Engineer: The target is serine acetyltransferase, with this sequence: MNNIYSDYYRMYGIDKLSLKHKMLPCTIAPQVRHFILIRKWQATNSKVKKKLLSFKMKHLKKESLVDILPQTKLGLGIYMFHTGIVVVNPNAVLGNNITLSPGVTIGKTVNKYTGFSEYPTIGNNVWIGSNAVIVGNVTIGDNVLIAANSFVTKDVPSDSIVLGNPAIIKSKKNATEGYINNPVKV

The starting minibinder is: SDEGKSPAEMARLARMAMAGIRKYFRKQRRNGVSKKALFKEDAGRLAALERRFKNSAEFRAFMKKLRQ

Predicted structure:
Amino acid sequence: MNNIYSDYYRMYGIDKLSLKHKMLPCTIAPQVRHFILIRKWQATNSKVKKKLLSFKMKHLKKESLVDILPQTKLGLGIYMFHTGIVVVNPNAVLGNNITLSPGVTIGKTVNKYTGFSEYPTIGNNVWIGSNAVIVGNVTIGDNVLIAANSFVTKDVPSDSIVLGNPAIIKSKKNATEGYINNPVKV
Amino acid sequence: SDEGKSPAEMARLARMAMAGIRKYFRKQRRNGVSKKALFKEDAGRLAALERRFKNSAEFRAFMKKLRQ
Repeated sequence: MNNIYSDYYRMYGIDKLSLKHKMLPCTIAPQVRHFILIRKWQATNSKVKKKLLSFKMKHLKKESLVDILPQTKLGLGIYMFHTGIVVVNPNAVLGNNITLSPGVTIGKTVNKYTGFSEYPTIGNNVWIGSNAVIVGNVTIGDNVLIAANSFVTKDVPSDSIVLGNPAIIKSKKNATEGYINNPVKV
Repeated sequence: SDEGKSPAEMARLARMAMAGIRKYFRKQRRNGVSKKALFKEDAGRLAALERRFKNSAEFRAFMKKLRQ
């Protein structure tokens, strides 16, 4: 699979552009078009091309509502089933096959004892529900289901369900099984 | 400010800072950030912590070991 289209695959279930999407790229969902631009930005070493892609992303953001800088360490196959404001701090680290629902914030905190800015690290096959907030020096493992409106400020082991504010963590083997559409094989 | 804090309060704050630095460096190293880069990017914050806890032998020893 071409890594540039891994996010497209999560949405459409095919690993290359359909004829329709080749001929009429504007018919691709805007959040998917935004991730294609991010992947193209990451794939090129050309400063000129990076500037052009950044300009395209800045313009497209008005429609896609994706607030994720292209230098962010993102695994393959990010899925957003709806457009909605999603904010990810560029120093966060996201794994493969993550689902981002509308209104999600993956953000910074400042540690009150050290003054360090701290950012989340998120593993693979993580499903993140609407308006969930994940902030600070937290590590979220693999196969984690984060319920809508969760406020996550502590580490979450793999194979968990997370809900509430403050977040409560419950163990569940393969918690996102059946939730990850068209997973990309890495 | 630290004005008026007891030696016991300062020792606790130093221990909390050391724990925070340790966790932060461990995670950044795990994410592929070199030690050299961490000391460069966070130099100002580290210097401020060294000034804040200059009277803590435990904190000075911790920073010496961290820089090794």

Analyst: All structures here, and all verdicts on whether binding rises, falls or holds, are computed rather than measured.

Engineer: The first round mutates the binder from R to W at position 12, in helix 1, where the arginine only grazes the target's Y113. Does that make it a weaker binder?

Analyst: No, predicted binding is about unchanged. W12 does pack against Y113, but the added contact brings no clear benefit. The starting design remains the incumbent, the best so far and the base for the next mutation.

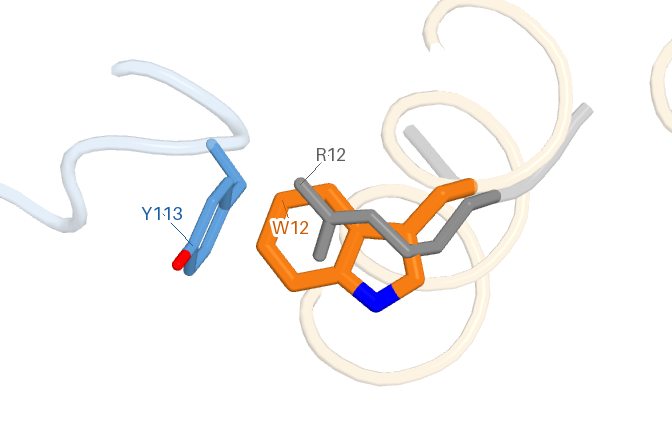
R to W at position 12 beside target Y113, with the old side chain gray, the new one orange and target residues blue. These views use one predicted model apiece and draw its polar contacts as dashes; a bond that most other predictions lack is treated as absent in the text.

Engineer: The binder's K23, in helix 1, forms a salt bridge with the target's D155. Could K to R at position 23 cost some grip?

Analyst: No, the modelled grip stays much as before. R23 keeps the salt bridge, rests against the target's N137 and hydrogen-bonds to its backbone. Either positive side chain seems to serve, and K23 stays.

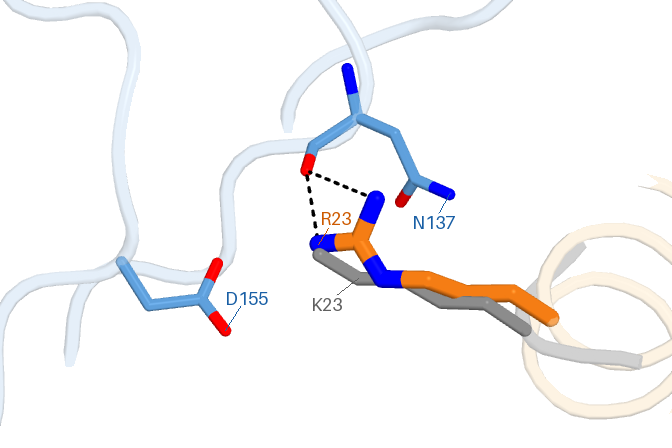
K to R at position 23, with target N137 and D155.

Engineer: In binder helix 2, R45 hydrogen-bonds to the backbone of the target's G115 and lies against G115 and F116. Judge R to N at position 45: does binding drop?

Analyst: No, it is predicted to climb. N45 makes the same contacts, and the binder's F25 now meets F116 too. A shorter side chain may give up less freedom in forming the same hydrogen bond, or let the helices settle closer. This variant becomes the incumbent.

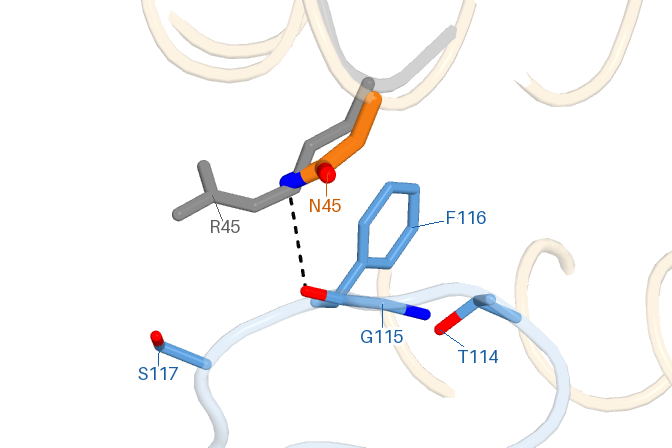
R to N at position 45, with target T114, G115, F116 and S117.

Engineer: That N45 now sits on the target's G115 and F116, bonded to the G115 backbone. Does N to E at position 45 leave the target bound more firmly?

Analyst: No, far less firmly in the prediction, which gives no reliable placement for the binder. Glutamate's side chain cannot donate a hydrogen bond as asparagine and arginine can, so it probably makes a poor partner for that backbone. N45 stays.

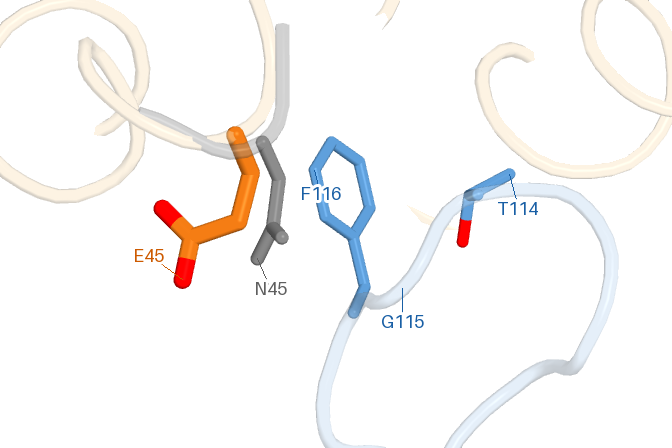
N to E at position 45, with target T114, G115 and F116.

Engineer: The binder's L46, in helix 2, packs against the target's F116. How does L to F at position 46 compare with the incumbent in affinity?

Analyst: Its predicted affinity falls short. F46 still touches F116, and the binder's L49 joins it, but binder Y24 loses target E118 and binder F25 loses F116. The larger ring seems to disturb the neighbouring packing, so L46 is kept.

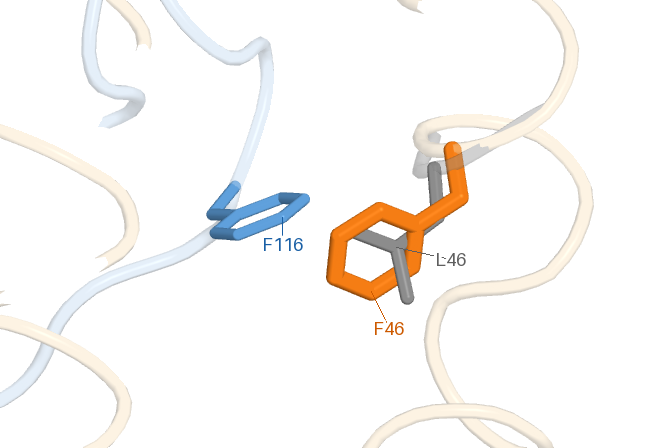
L to F at position 46, with target F116.

Engineer: Take that same leucine against the target's F116. Does L to Q at position 46 weaken binding?

Analyst: Yes, predicted binding is far weaker, and no trustworthy bound arrangement emerges. Glutamine is close to leucine in size but polar, which likely suits a phenyl ring poorly. Together with the phenylalanine result, this suggests a need for a hydrophobic side chain of moderate size. L46 stays.

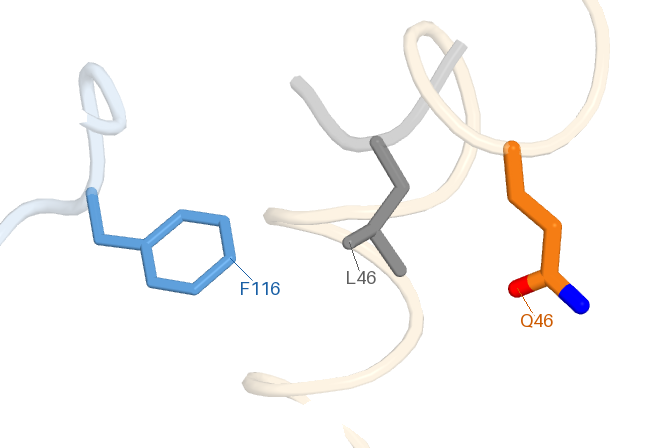
L to Q at position 46, with the variant laid onto the earlier design's pose beside target F116.

Engineer: In the incumbent, binder K23 leans on the target's N137 and pairs with D155. Could K to Q at position 23 loosen the grip?

Analyst: Yes, the computed grip loosens. Q23 has no salt bridge and only brushes N137. Since arginine is tolerated here, the missing positive charge is a plausible cause. The lysine remains.

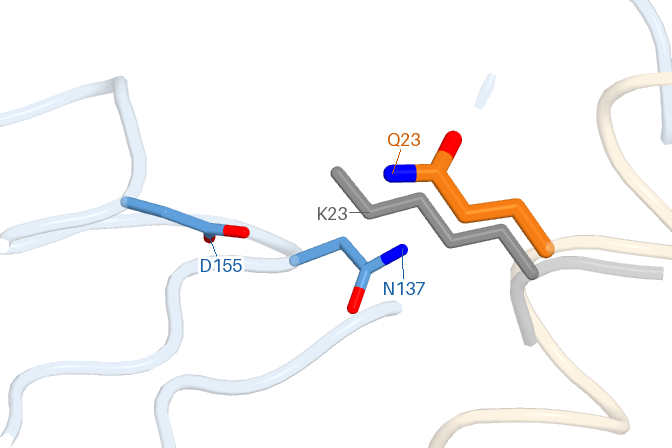
K to Q at position 23, with target N137 and D155.

Engineer: The binder's R52, in helix 2, has only marginal contact with the target's Y113. Judge R to N at position 52: does binding drop?

Analyst: Yes, it drops steeply in the prediction, and the binder cannot be placed with confidence. So faint a contact doesn't explain the loss. Asparagine favors helices less than arginine does, which might matter here, although the same mutation helps at position 45. R52 is kept.

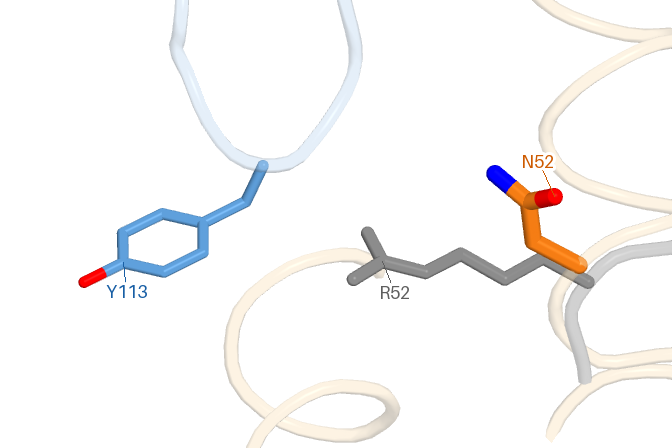
R to N at position 52, with target Y113.

Engineer: The binder's Y24, in helix 1, rests on the target's F116 and E118. Does Y to H at position 24 hold the target more firmly than the incumbent does?

Analyst: Yes, more firmly, as modelled. H24 keeps the F116 contact without the one to E118, and the binder's N31 gains packing against the target's V93. A smaller aromatic ring may let this end of the helix seat better. The incumbent now carries H24 and N45.

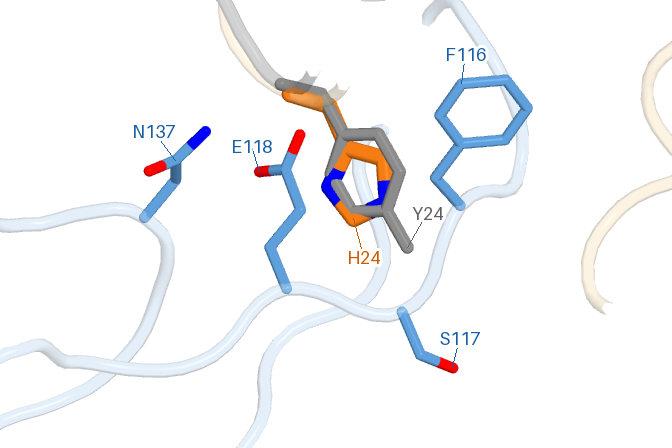
Y to H at position 24, with target F116, S117, E118 and N137.

Engineer: The binder's K27, in helix 1, hydrogen-bonds to the target's N137 and the backbones of Y119 and V138, and touches T121. How does K to F at position 27 compare in affinity?

Analyst: It is predicted to fall far short of the incumbent. F27 lies against Y119, but its side chain makes no hydrogen bonds. The binder's I21 and F25 also come off target F116, and its N31 loses a hydrogen bond to T121. A rigid, bulky ring probably shifts the helix out of place. K27 stays.

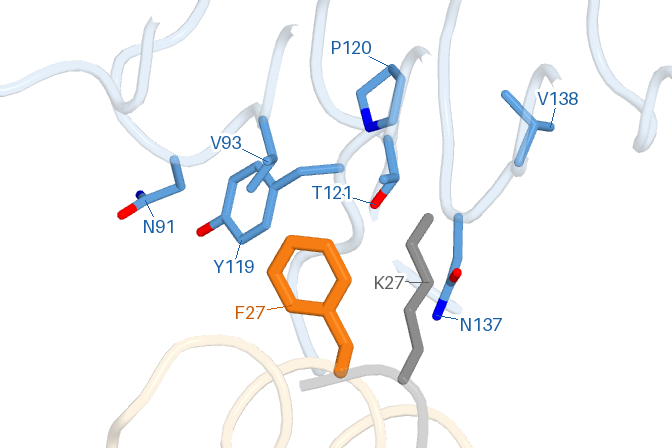
K to F at position 27, with target N91, V93, Y119, P120, T121, N137 and V138.

Engineer: The binder's L49, in helix 2, sits against T114 in a target loop. Does L to F at position 49 make a weaker binder?

Analyst: Yes, a much weaker one by prediction, with no dependable pose to inspect. Both residues are hydrophobic, so size or shape is the likelier problem: the ring may not fit beside the loop. L49 is retained.

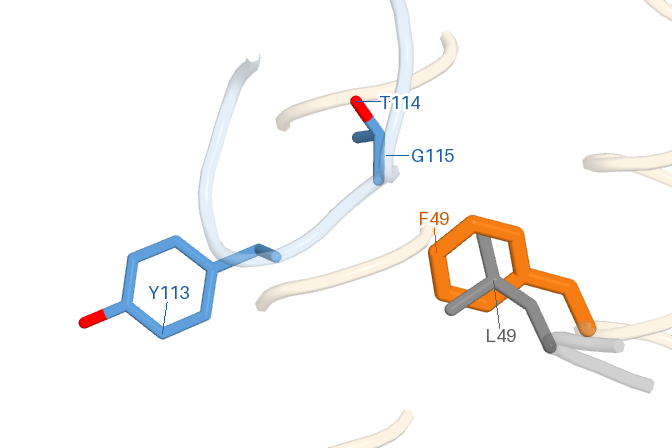
L to F at position 49, with target Y113, T114 and G115.

Engineer: The binder's A17, in helix 1, just skims the target's Y113 and T114. Could A to K at position 17 cost some grip?

Analyst: Yes, the predicted grip loosens greatly, and the binding arrangement becomes uncertain. Light contact need not mean spare room. Alanine may occupy a tight space that cannot take a long, charged side chain, and it stays.

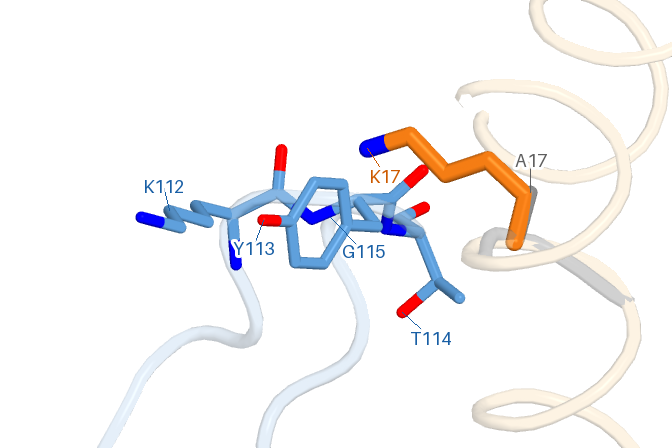
A to K at position 17, with the variant laid onto the earlier design's pose beside target K112, Y113, T114 and G115.

Engineer: The binder's M16, in helix 1, lies on the target's Y113. Judge M to L at position 16: does binding drop?

Analyst: No, computed binding holds about steady. L16 also packs against Y113, suggesting that either hydrophobic side chain can cover the ring. The incumbent keeps M16.

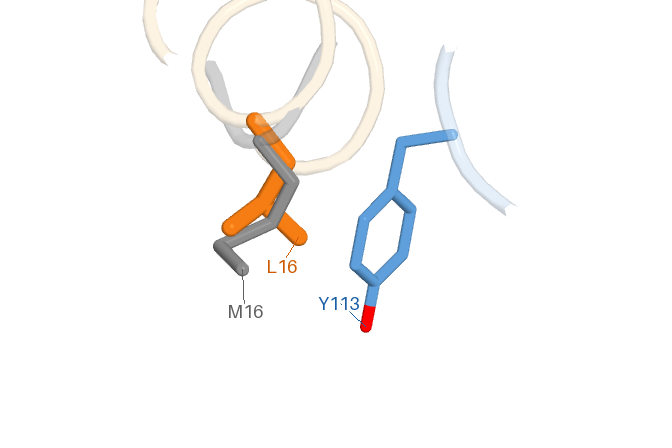
M to L at position 16, with target Y113.

Engineer: In the present incumbent's model, binder K23 simply packs against the target's N137. Does K to H at position 23 leave the target bound more firmly?

Analyst: No, less firmly, according to the prediction. H23 keeps that packing and adds a hydrogen bond to N137, so the contacts don't account for the decline. Histidine is mostly neutral, and a preference for positive charge near target D155 would fit the arginine and glutamine rounds too, though this incumbent's model shows no salt bridge there. K23 stays.

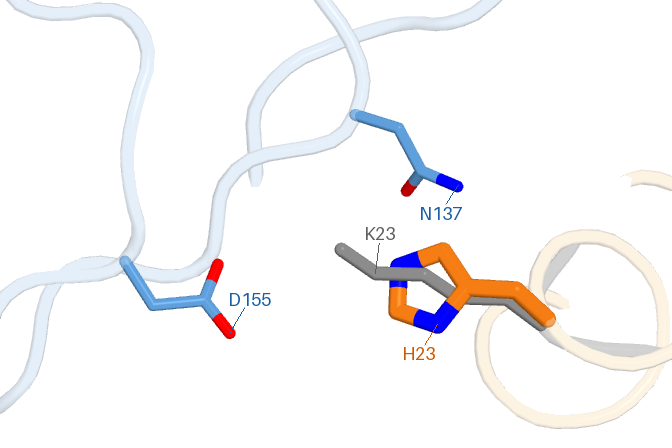
K to H at position 23, with target N137 and D155.

Engineer: Return to binder A17 and its light touch on the target's Y113 and T114. How does A to I at position 17 compare with the incumbent?

Analyst: Its expected affinity falls far short, even though I17 packs against Y113. A charged and a hydrophobic replacement both fare badly, which points to size: anything much larger than alanine may push the helix off the loop. A17 remains.

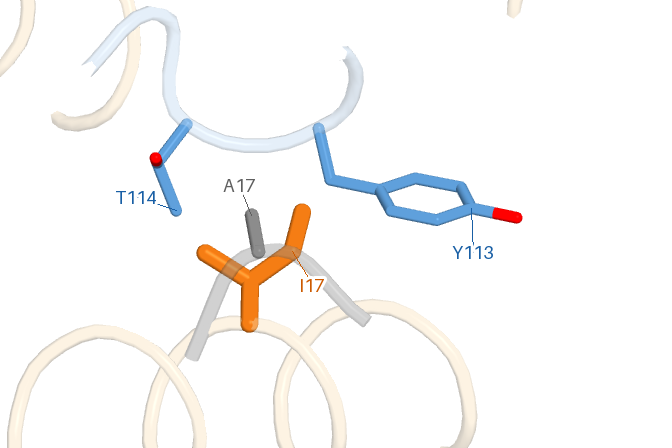
A to I at position 17, with target Y113 and T114.

Engineer: The binder's L13, in helix 1, also rests on the target's Y113. Does L to I at position 13 weaken binding?

Analyst: No, predicted binding is essentially unchanged. I13 keeps the contact, and the binder's A17 now packs against Y113 as well. This spot seems to accept either branching pattern at the same size. The incumbent keeps L13.

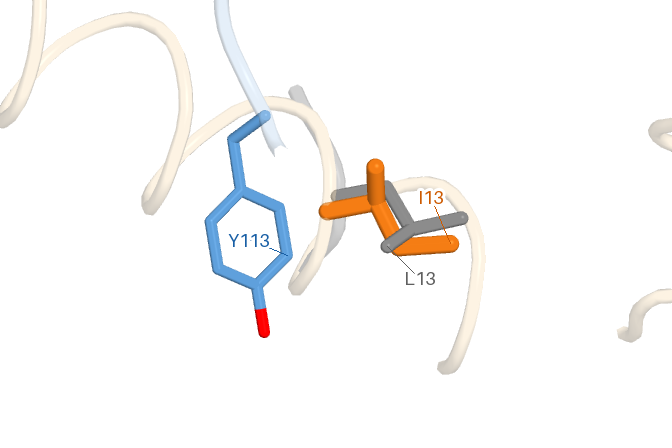
L to I at position 13, with target Y113.

Engineer: The binder's H24 lies against the target's F116. Could H to Q at position 24 cost some grip?

Analyst: Yes, the modelled grip loosens sharply. Q24 still touches F116 and even adds hydrogen bonds to the target's N137 and the backbone of S117. Tyrosine and histidine both do better, so an aromatic ring against F116 probably matters more than new hydrogen bonds, which must replace bonds to water. H24 stays.

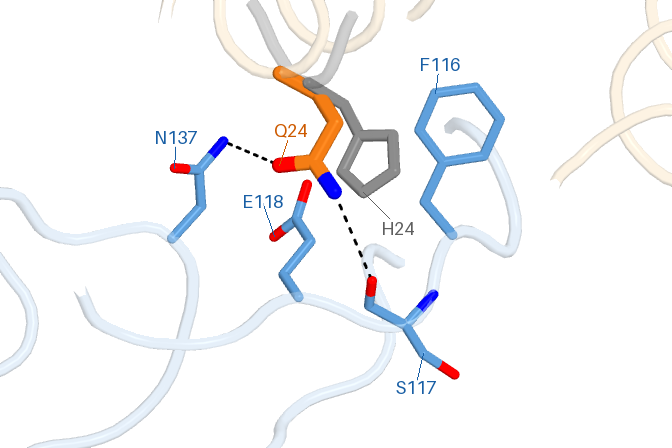
H to Q at position 24, with target F116, S117, E118 and N137.

Engineer: Binder K27 still touches the target's T121 and hydrogen-bonds to N137 and the Y119 and V138 backbones. Judge K to T at position 27: does binding drop?

Analyst: No, predicted binding climbs. T27 gives up the backbone bonds and T121, but packs against N137 and hydrogen-bonds to it. The binder's K23 gains a hydrogen bond to the N137 backbone, while its F25 leaves target F116. A compact polar residue may fit without the cost of burying lysine's charge or accommodating phenylalanine's bulk. T27 joins the incumbent.

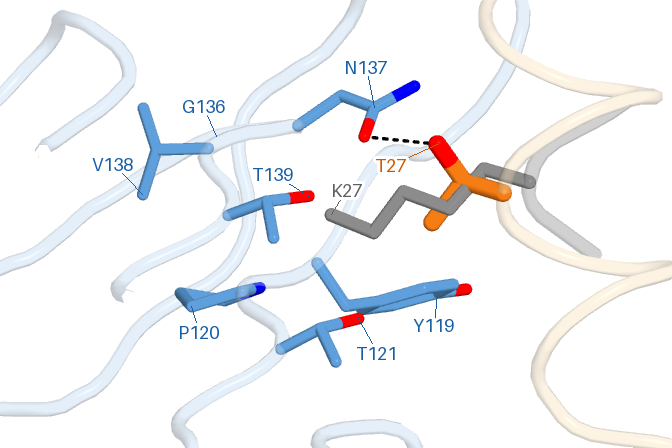
K to T at position 27, with target Y119, P120, T121, G136, N137, V138 and T139.

Engineer: Which design ranks best overall?

Analyst: The one combining Y to H at position 24, K to T at position 27 and R to N at position 45. It is predicted to bind far better than the start, with a confidently modelled interface.

Its sequence is: SDEGKSPAEMARLARMAMAGIRKHFRTQRRNGVSKKALFKEDAGNLAALERRFKNSAEFRAFMKKLRQ

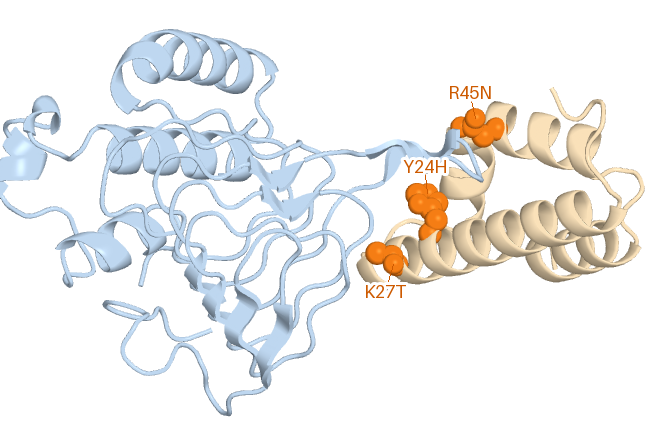
The whole final complex, with the target pale blue, the binder pale orange and the side chains that differ from the start as orange spheres.

Engineer: What does this target want from a binder?

Analyst: The predictions favor close packing around the target's Y113 to F116. Binder positions 13 and 16 cover Y113 and tolerate similar hydrophobic residues, while L49 meets T114. The binder's I21, H24, D42, N45 and L46 surround F116. There the preferences are a small aromatic ring at 24, leucine at 46, and a short hydrogen-bond donor at 45 for the target's G115 backbone.

On the polar side, they favor a positive residue at binder position 23 near target D155, and a small polar one at 27 against target N137. The binder's N31 adds contacts with the target's K73, V93 and T121.

Within the binder, they disfavor enlarging A17, phenylalanine at 27, 46 or 49, glutamine at 24 or 46, glutamate at 45, asparagine at 52 and loss of the charge at 23. Extra contacts alone are a poor guide, and every predicted gain here comes from a smaller side chain that keeps a key contact.